Mutating a nanobody against an Amycolatopsis SH3 domain-containing protein

The target was an SH3 domain-containing protein from Amycolatopsis.

Target sequence: MDCSHPHSNKDSASGRTTTVLRYRTGPQNNCTALGQAARGTLIYYHCWTSGESVGGVSTWTWGRVAGTQHEGWFSDKYLDDGGSTKKC

Starting nanobody, numbered sequentially along the chain: QVQLVESGGGLVQAGDSLTLSCAASGRTDITKVSGWFRQHPGKEREFVASIIHFIDSTYYADSVKGRFTISRDDVKNMVYLQMNSLKPEDTAVYYCAARRIKFFSSDPSDYNYWGQGTQVTVSS

Structure prediction before any mutation:
């Protein structure tokens, strides 16, 4: 699993973070954090891929923080509906 | 926001097969997991089967594994429960349910939307 993973805007769904959540360059916790979203932040989903397992969840979502141009990989463990349903 | 309507219940003999259907309407885009639960008289609802929409993974209670099959038709917004080799112990009201979170759960309290139920009675 790389810290640079392809993504495309395939999903029109959104969800909210359930905790303070860093979003990253790739779908792994050791990838560079691009930023951090507060608990309850609305994320517009683009697509999901497989990545590092976090609390039993091995899917990650590329998304955009609402009201900003900030994008990155979010662990699906901490999205209130489990993240995107459209595969990257 | 989401309405679920079960059909296909009835009275059958032990060893028979029966197919239950669940029609979903409304904002069906927000449902991520579909499940079947059943309730025996005087008992709490128990998990029967579920299907995870985005990867079509299926899960079954041990008591129905090998006899029941859950399936989904995304175009028609239908979920089915094929019940084979029915036993008197399968007699219950069967409920269709849906969950907004895309991960498996066998806990009825984790499901957001419920149908009205359909009676299945299996006579010996």
């Amino acid at each position: 699993m790389d810290c640079s993973h392809p993504h495309s805007n395939k999903d029109s769904a959104s969800g909210r973070t359930t905790t303070v959540l860093r979003y990253r360059t790739g779908p792994q916790n050791n990838c560079t954090a691009l930023g951090q979203a507060a608990r309850g932040t609305l994320i517009y989903y683009h697509c999901w891929t497989s990545g590092e397992s976090v609390g039993g969840v091995s899917t990650w979502t590329w998304g955009r923080v609402a009201g900003t141009q900030h994008e990155g990989w979010f662990s699906d463990k901490y999205l209130d509906d489990g993240g995107s349903t459209k595969k990257c | 926001q989401v309405q679920l309507v079960e059909s296909g219940g009835g009275l059958v003999q032990a060893g028979d097969s029966l197919t239950l259907s669940c029609a979903a309407s409304g904002r069906t885009d927000i449902t991520k997991v579909s499940g079947w639960f059943r309730q025996h008289p005087g008992k709490e609802r128990e998990f029967v089967a579920s299907i995870i929409h985005f990867i079509d993974s299926t899960y079954y209670a041990d008591s129905v594994k090998g006899r029941f099959t859950i399936s989904r038709d995304d175009v028609k917004n239908m979920v089915y429960l094929q019940m084979n080799s029915l036993k008197p112990e399968d007699t219950a009201v069967y409920y269709c349910a849906a969950r907004r979170i895309k991960f498996f759960s066998s806990d009825p309290s984790d499901y957001n939307y419920w149908g009205q139920g359909t009676q299945v009675t299996v006579s010996s």

All structures and binding effects described here were predicted by a model, and experiments might show something different.

The first candidate, F103M in the nanobody's CDR3, ranked far worse than the starting design. Phe103 had rested against the target's Val57 and Gly82, whereas with methionine the complex could not be modelled reliably. Both side chains are hydrophobic, so the flat, rigid ring probably mattered, since glycine leaves an exposed stretch of backbone for a ring to lie against.

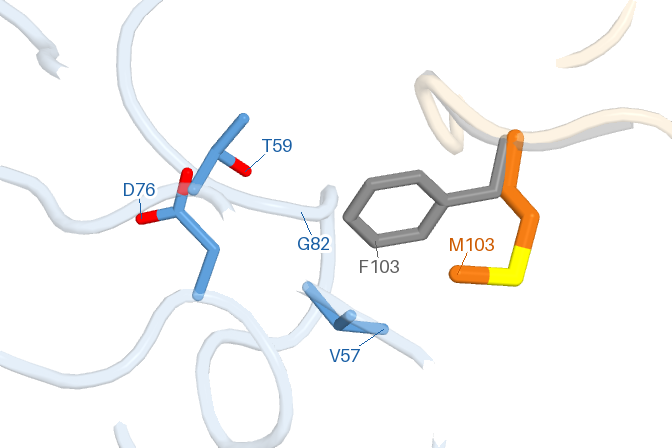
F103M laid onto the earlier design's pose, with the old side chain in gray, the new one in orange and target residues Val57, Thr59, Asp76 and Gly82 in blue. Here and below, any dashes link polar atoms that lie close in one sampled model; a bond that most other predictions lack is treated as absent in the text.

The mutation I52A, in CDR2, ranked better and became the running best. Neither isoleucine nor alanine made lasting contact with the target. Elsewhere in the binder, however, Lys32 of CDR1 gained a salt bridge to the target's Asp81, and Lys102 of CDR3 came to lie against the target's Thr85. The smaller side chain may have let the binding loops settle differently.

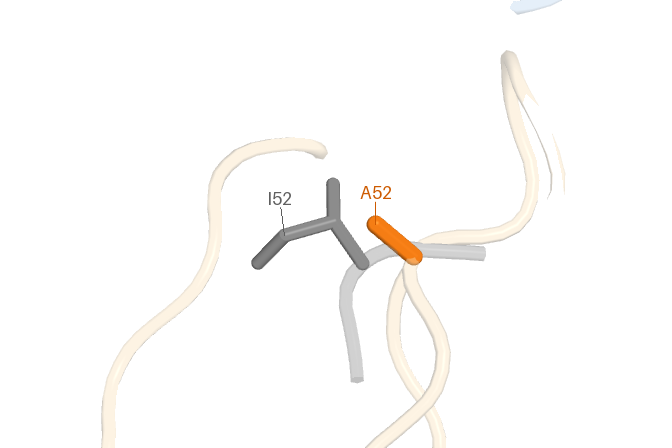
I52A, with no target residue close enough to be drawn.

With Ala52 in place, F103Y ranked worse. Tyrosine kept the contact with the target's Val57 and added a hydrogen bond to Thr59, but lost the contact with Gly82. The new bond apparently did not repay that loss, perhaps because accommodating the hydroxyl drew the ring away from the glycine.

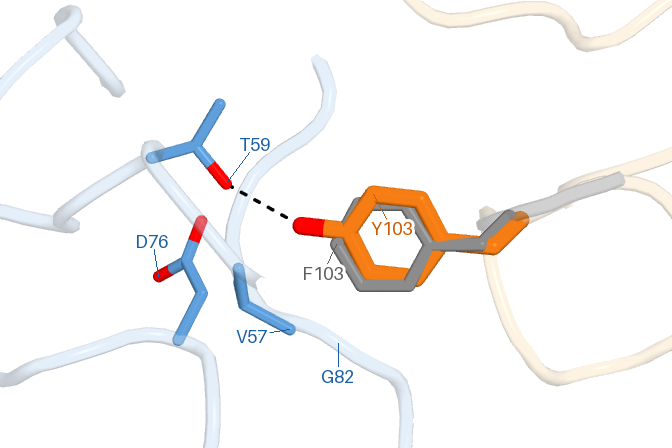
F103Y beside target residues Val57, Thr59, Asp76 and Gly82.

K102R ranked far worse than the running best. The binder's Lys102 had formed a salt bridge with the target's Asp76, a main-chain hydrogen bond with Asp81 and hydrogen bonds to the backbone of Gly82 and Ser84, while lying against Gly82 and Thr85. Arginine gave no dependable binding arrangement despite keeping the charge. Its broad guanidinium group probably could not fit where lysine's compact amino group had met these partners.

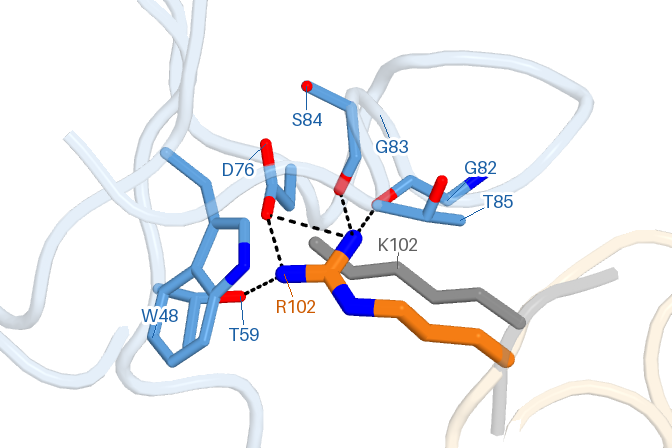
K102R with target residues Trp48, Thr59, Asp76 and Gly82 through Thr85.

The CDR2 mutation F54S also ranked far worse. Phe54 had covered Trp48, on a target strand, and Thr85, in a target loop. With serine, the model could not place the nanobody with any certainty. A small polar side chain offers little to a tryptophan's broad surface, so the ring had probably served as an anchor.

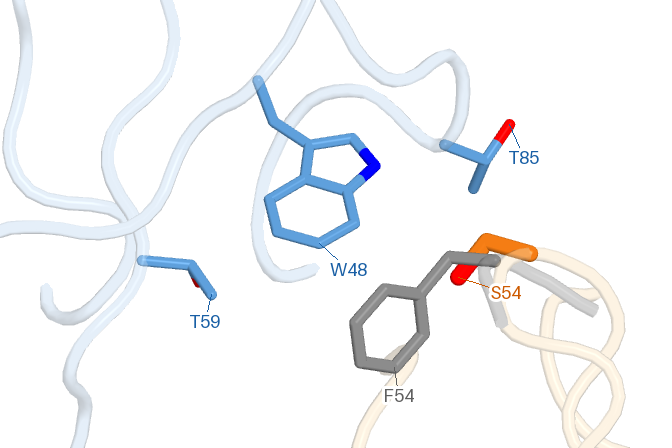
F54S near target residues Trp48, Thr59 and Thr85.

R100Y, in CDR3, ranked worse. Arg100 had only grazed the target's Asp81, and tyrosine grazed both Asp80 and Asp81, while the binder's Lys102 gained contact with the target's Gly83. These contacts did not explain the decline, although a positive charge near the two aspartates may have been useful.

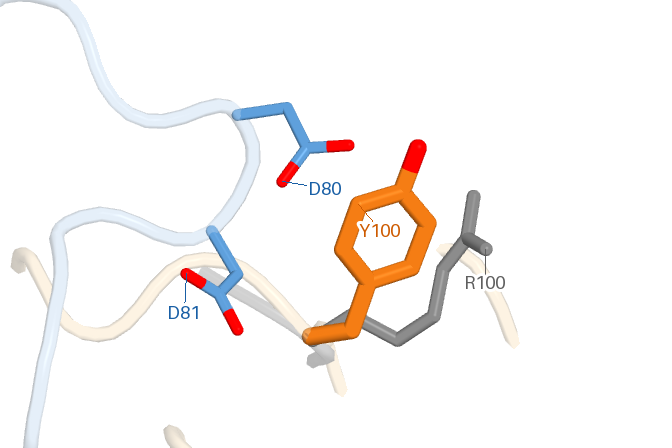
R100Y near target residues Asp80 and Asp81.

F54Y ranked better, and the running best now carried Ala52 and Tyr54. Tyrosine lay against the target's Trp48 and Thr85, just as phenylalanine had, so no new partner accounted for the gain. It preserved the six-membered ring, and its hydroxyl may have suited a partly exposed position.

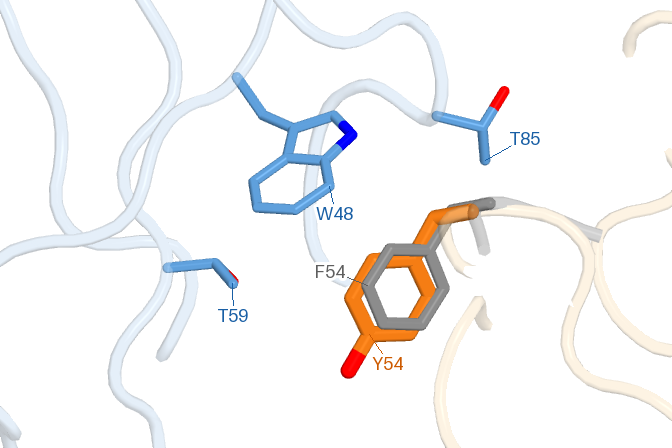
F54Y with target residues Trp48, Thr59 and Thr85.

Against this new running best, R100K ranked worse. Lysine brushed the target's Asp81 as lightly as arginine had, but the binder's Lys32 lost a hydrogen bond that it had been making to the backbone of the target's Gly83. Positive charge alone was evidently insufficient at position 100, and arginine's shape may have helped to support the surrounding loops.

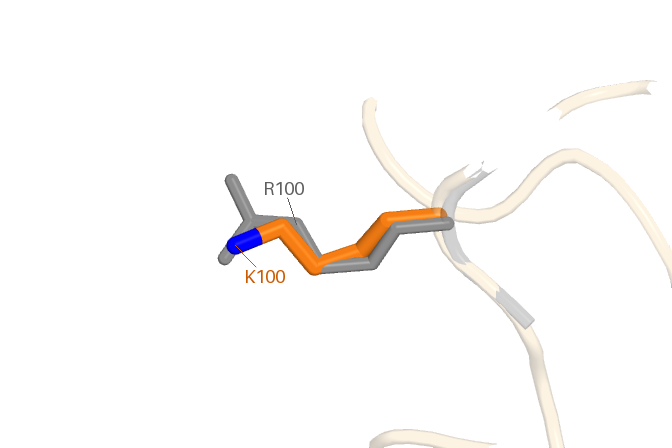
R100K, with no target residue near enough to appear.

The candidate carrying Y54K ranked far worse. The ring's contacts with the target's Trp48 and Thr85 gave way to a complex too uncertain to interpret. Lysine is long but flexible and charged, and its result, together with that of serine, suggested a need for an aromatic surface here.

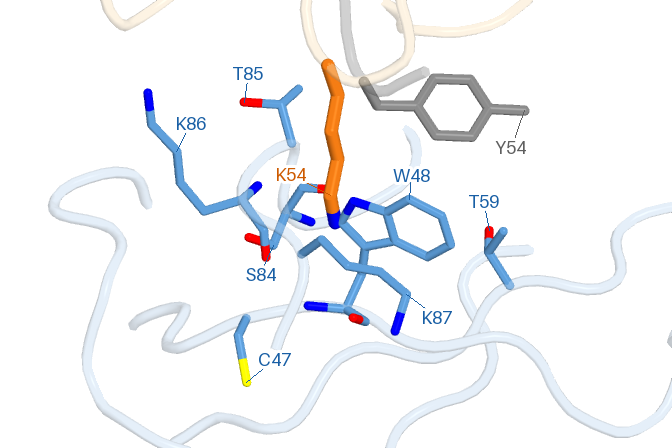
Y54K laid onto the earlier design's pose, with target residues including Trp48, Thr59, Thr85 and Lys86.

H53F, in CDR2, ranked far worse as well. Neither side chain engaged the target consistently, yet the effects spread through the binder. Lys32 lost its salt bridge to the target's Asp81 and its hydrogen bond to the Gly83 backbone, and Tyr54 parted from the target's Trp48. His53 probably helped to position these residues in a way that the larger, nonpolar phenylalanine could not.

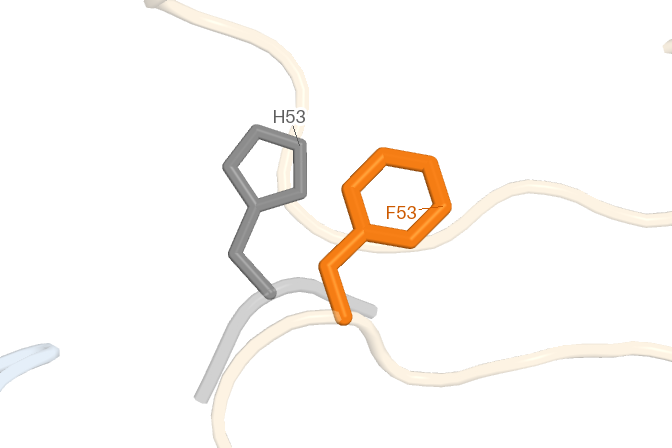
H53F, with no target residue within drawing range.

Tried again, now alongside Tyr54, F103Y ranked worse. Once more the ring stayed against the target's Val57 and exchanged its Gly82 contact for a hydrogen bond to Thr59. The binder's Lys32 also lost its bond to the target's Gly83 backbone. Thus the hydroxyl that had helped at position 54 was unfavorable at position 103 in both backgrounds.

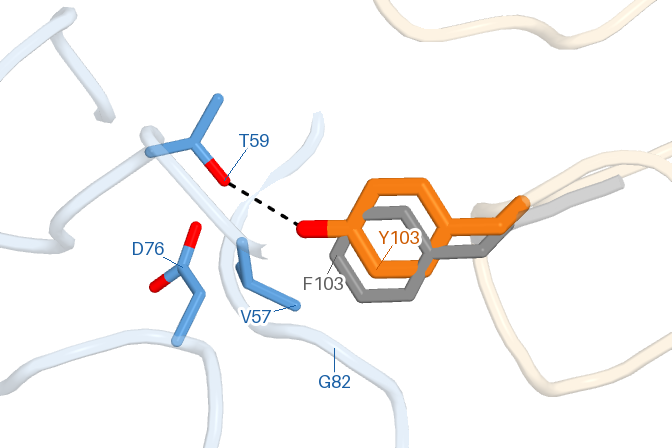
F103Y with target residues Val57, Thr59, Asp76 and Gly82.

The CDR2 mutation I55N ranked better and joined Ala52 and Tyr54 in the running best. Ile55 had pressed against the target's Trp48, whereas asparagine made only glancing contact with it. Reduced contact did not explain the improvement. Possibly Tyr54 already covered enough of the tryptophan, and a polar residue better suited the adjacent solvent or the turn of the loop.

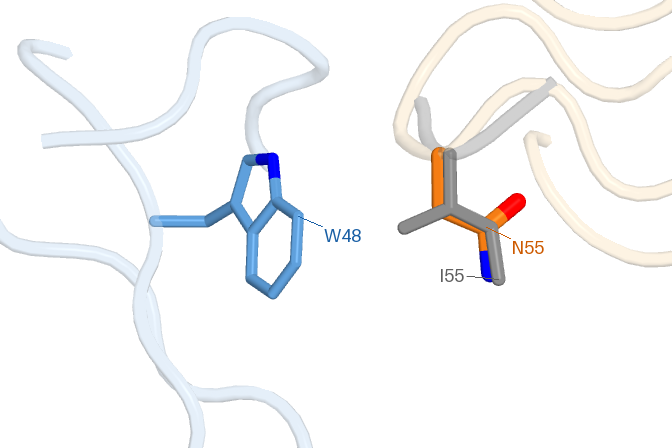
I55N beside the target's Trp48.

K102N ranked far worse. Lysine had bridged to the target's Asp76, bonded to the backbone of Asp81, Gly82 and Ser84, and nestled against Gly82, Gly83 and Thr85. No trustworthy complex emerged with asparagine, which is shorter and uncharged. Taken with the arginine result, this implied that the site needed lysine's combination of reach, charge and a small tip.

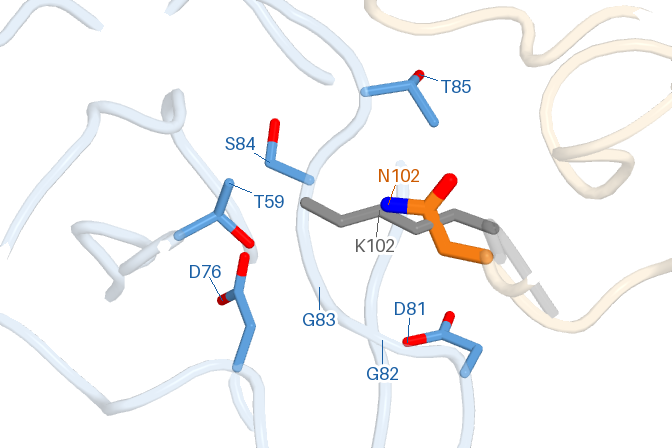
K102N laid onto the earlier design's pose, with target residues Thr59, Asp76 and Asp81 through Thr85.

With R100Q, the candidate ranked far worse. Glutamine skimmed the target's Asp81 much as arginine had, so the contacts left the drop unexplained. Lost charge could not be the whole reason, because lysine had also fallen short and neutral tyrosine had cost less, albeit in earlier backgrounds. Something particular to arginine seemed to matter.

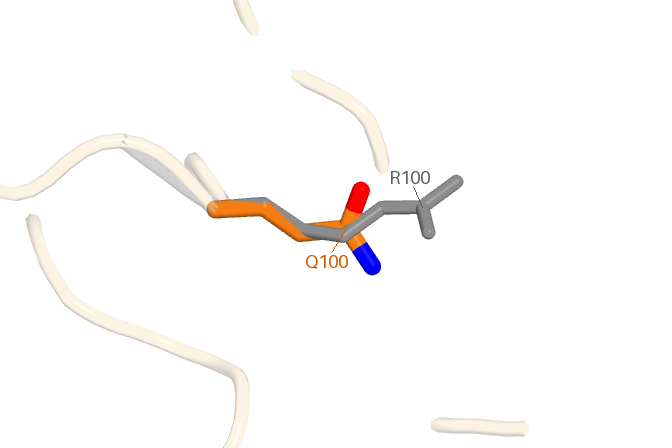
R100Q, with no target residue close enough to be shown.

I101Q, in CDR3, ranked about the same as the running best and was not kept. Glutamine lay against the target's Asp81, as isoleucine had. The binder's Asp29 gained a hydrogen bond to the target's Ser12, and Lys32 gained close contact with Asp81, while Lys102 lost touch with Gly83. Position 101 did not appear to require a hydrophobic side chain.

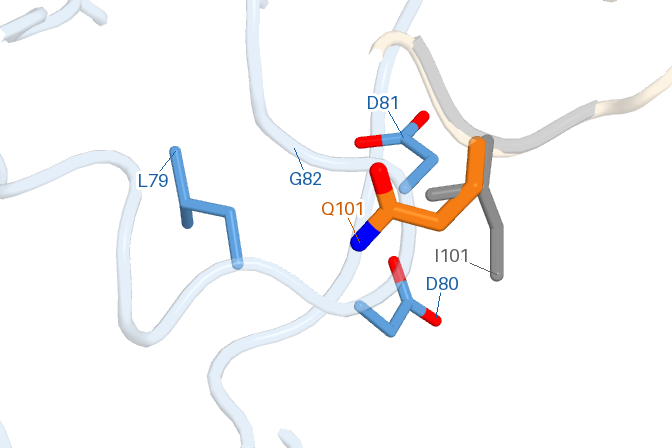
I101Q with target residues Leu79, Asp80, Asp81 and Gly82.

Y54H ranked worse, although histidine still met the target's Trp48 and Thr85. The binder's Asp29 gained a hydrogen bond to the target's Ser12, Lys32 drew against Asp81 and His53 against Thr85, but Lys102 lost contact with Gly83 and Thr85. The smaller, more polar ring preserved the complex, unlike serine or lysine, yet probably covered the tryptophan less effectively than tyrosine.

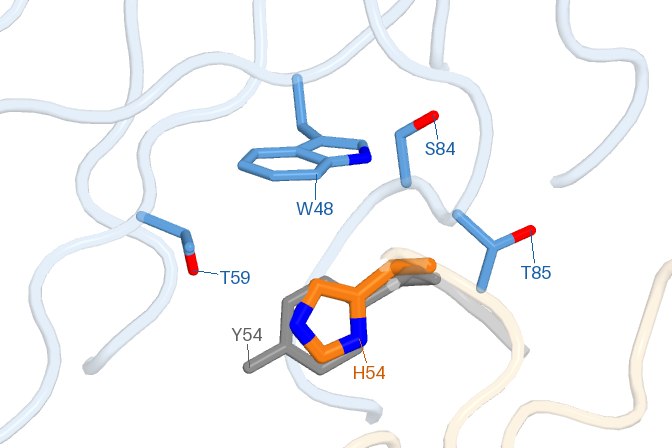
Y54H with target residues Trp48, Thr59, Ser84 and Thr85.

I101F ranked roughly level with the running best, which stayed as it was. Phenylalanine spread across the target's Asp80, Asp81 and Gly82, where isoleucine had met only Asp81, and the binder's Lys32 and His53 gained contact with Asp81 and Thr85, respectively. However, the binder's Lys102 lost its hydrogen bond to Gly82, and Phe103 lost contact with the same glycine. The larger ring seemed to gain ground at its neighbors' expense.

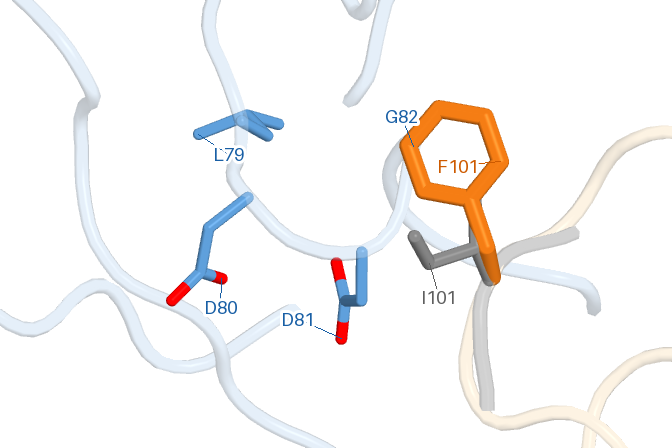
I101F with target residues Leu79, Asp80, Asp81 and Gly82.

The reversion A52I ranked worse, so alanine remained. Position 52 again had no persistent contact with the target. The binder's Tyr54 gained contact with the target's Thr59, and Lys102 formed a hydrogen bond to it, but these additions did not account for the decline. Alanine had now been preferred in two backgrounds, consistent with an indirect effect on loop placement.

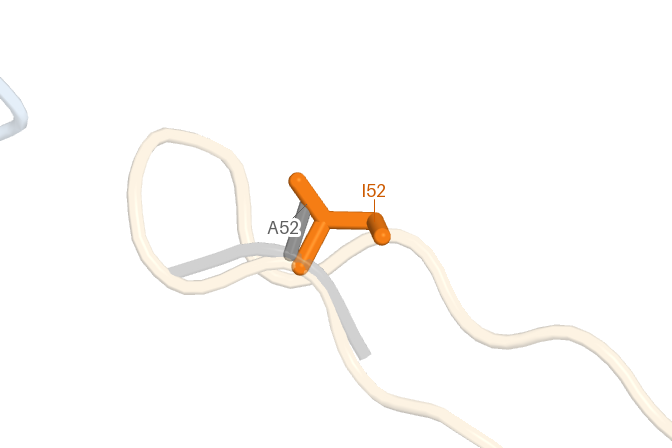
A52I, with no target residue close enough to be drawn.

The best design overall carried I52A, F54Y and I55N. It ranked far better than the starting nanobody, and its interface was predicted with confidence.

Final sequence: QVQLVESGGGLVQAGDSLTLSCAASGRTDITKVSGWFRQHPGKEREFVASIAHYNDSTYYADSVKGRFTISRDDVKNMVYLQMNSLKPEDTAVYYCAARRIKFFSSDPSDYNYWGQGTQVTVSS

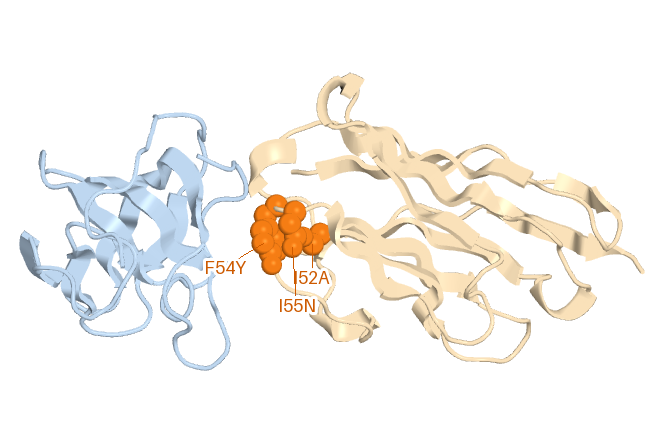
The whole final complex, with the target in pale blue, the binder in pale orange and the side chains that differ from the start as orange spheres.

The predictions favored a binder that gripped the target's loop from Asp81 to Lys86 and covered the nearby Trp48 and Val57. Central to this was the binder's Lys102, which paired with the target's Asp76 and bonded to the loop's backbone. On either side, position 103 favored phenylalanine against the target's Val57 and Gly82, and position 54 favored a six-membered aromatic ring, preferably tyrosine, against Trp48 and Thr85. The binder's Lys32 and framework Asp74 added salt bridges to the target's Asp81 and Lys86, respectively, although neither was tested by mutation.

Around this core, the predictions favored small Ala52, polar Asn55 and the original His53 and Arg100 in the binder, despite their slight or absent target contact, while position 101 tolerated both polar and aromatic replacements. They argued against exchanging Lys102 even for arginine, removing the ring at 54 or 103, restoring bulk at 52, or trading Phe103's contact with the target's Gly82 for an extra hydrogen bond.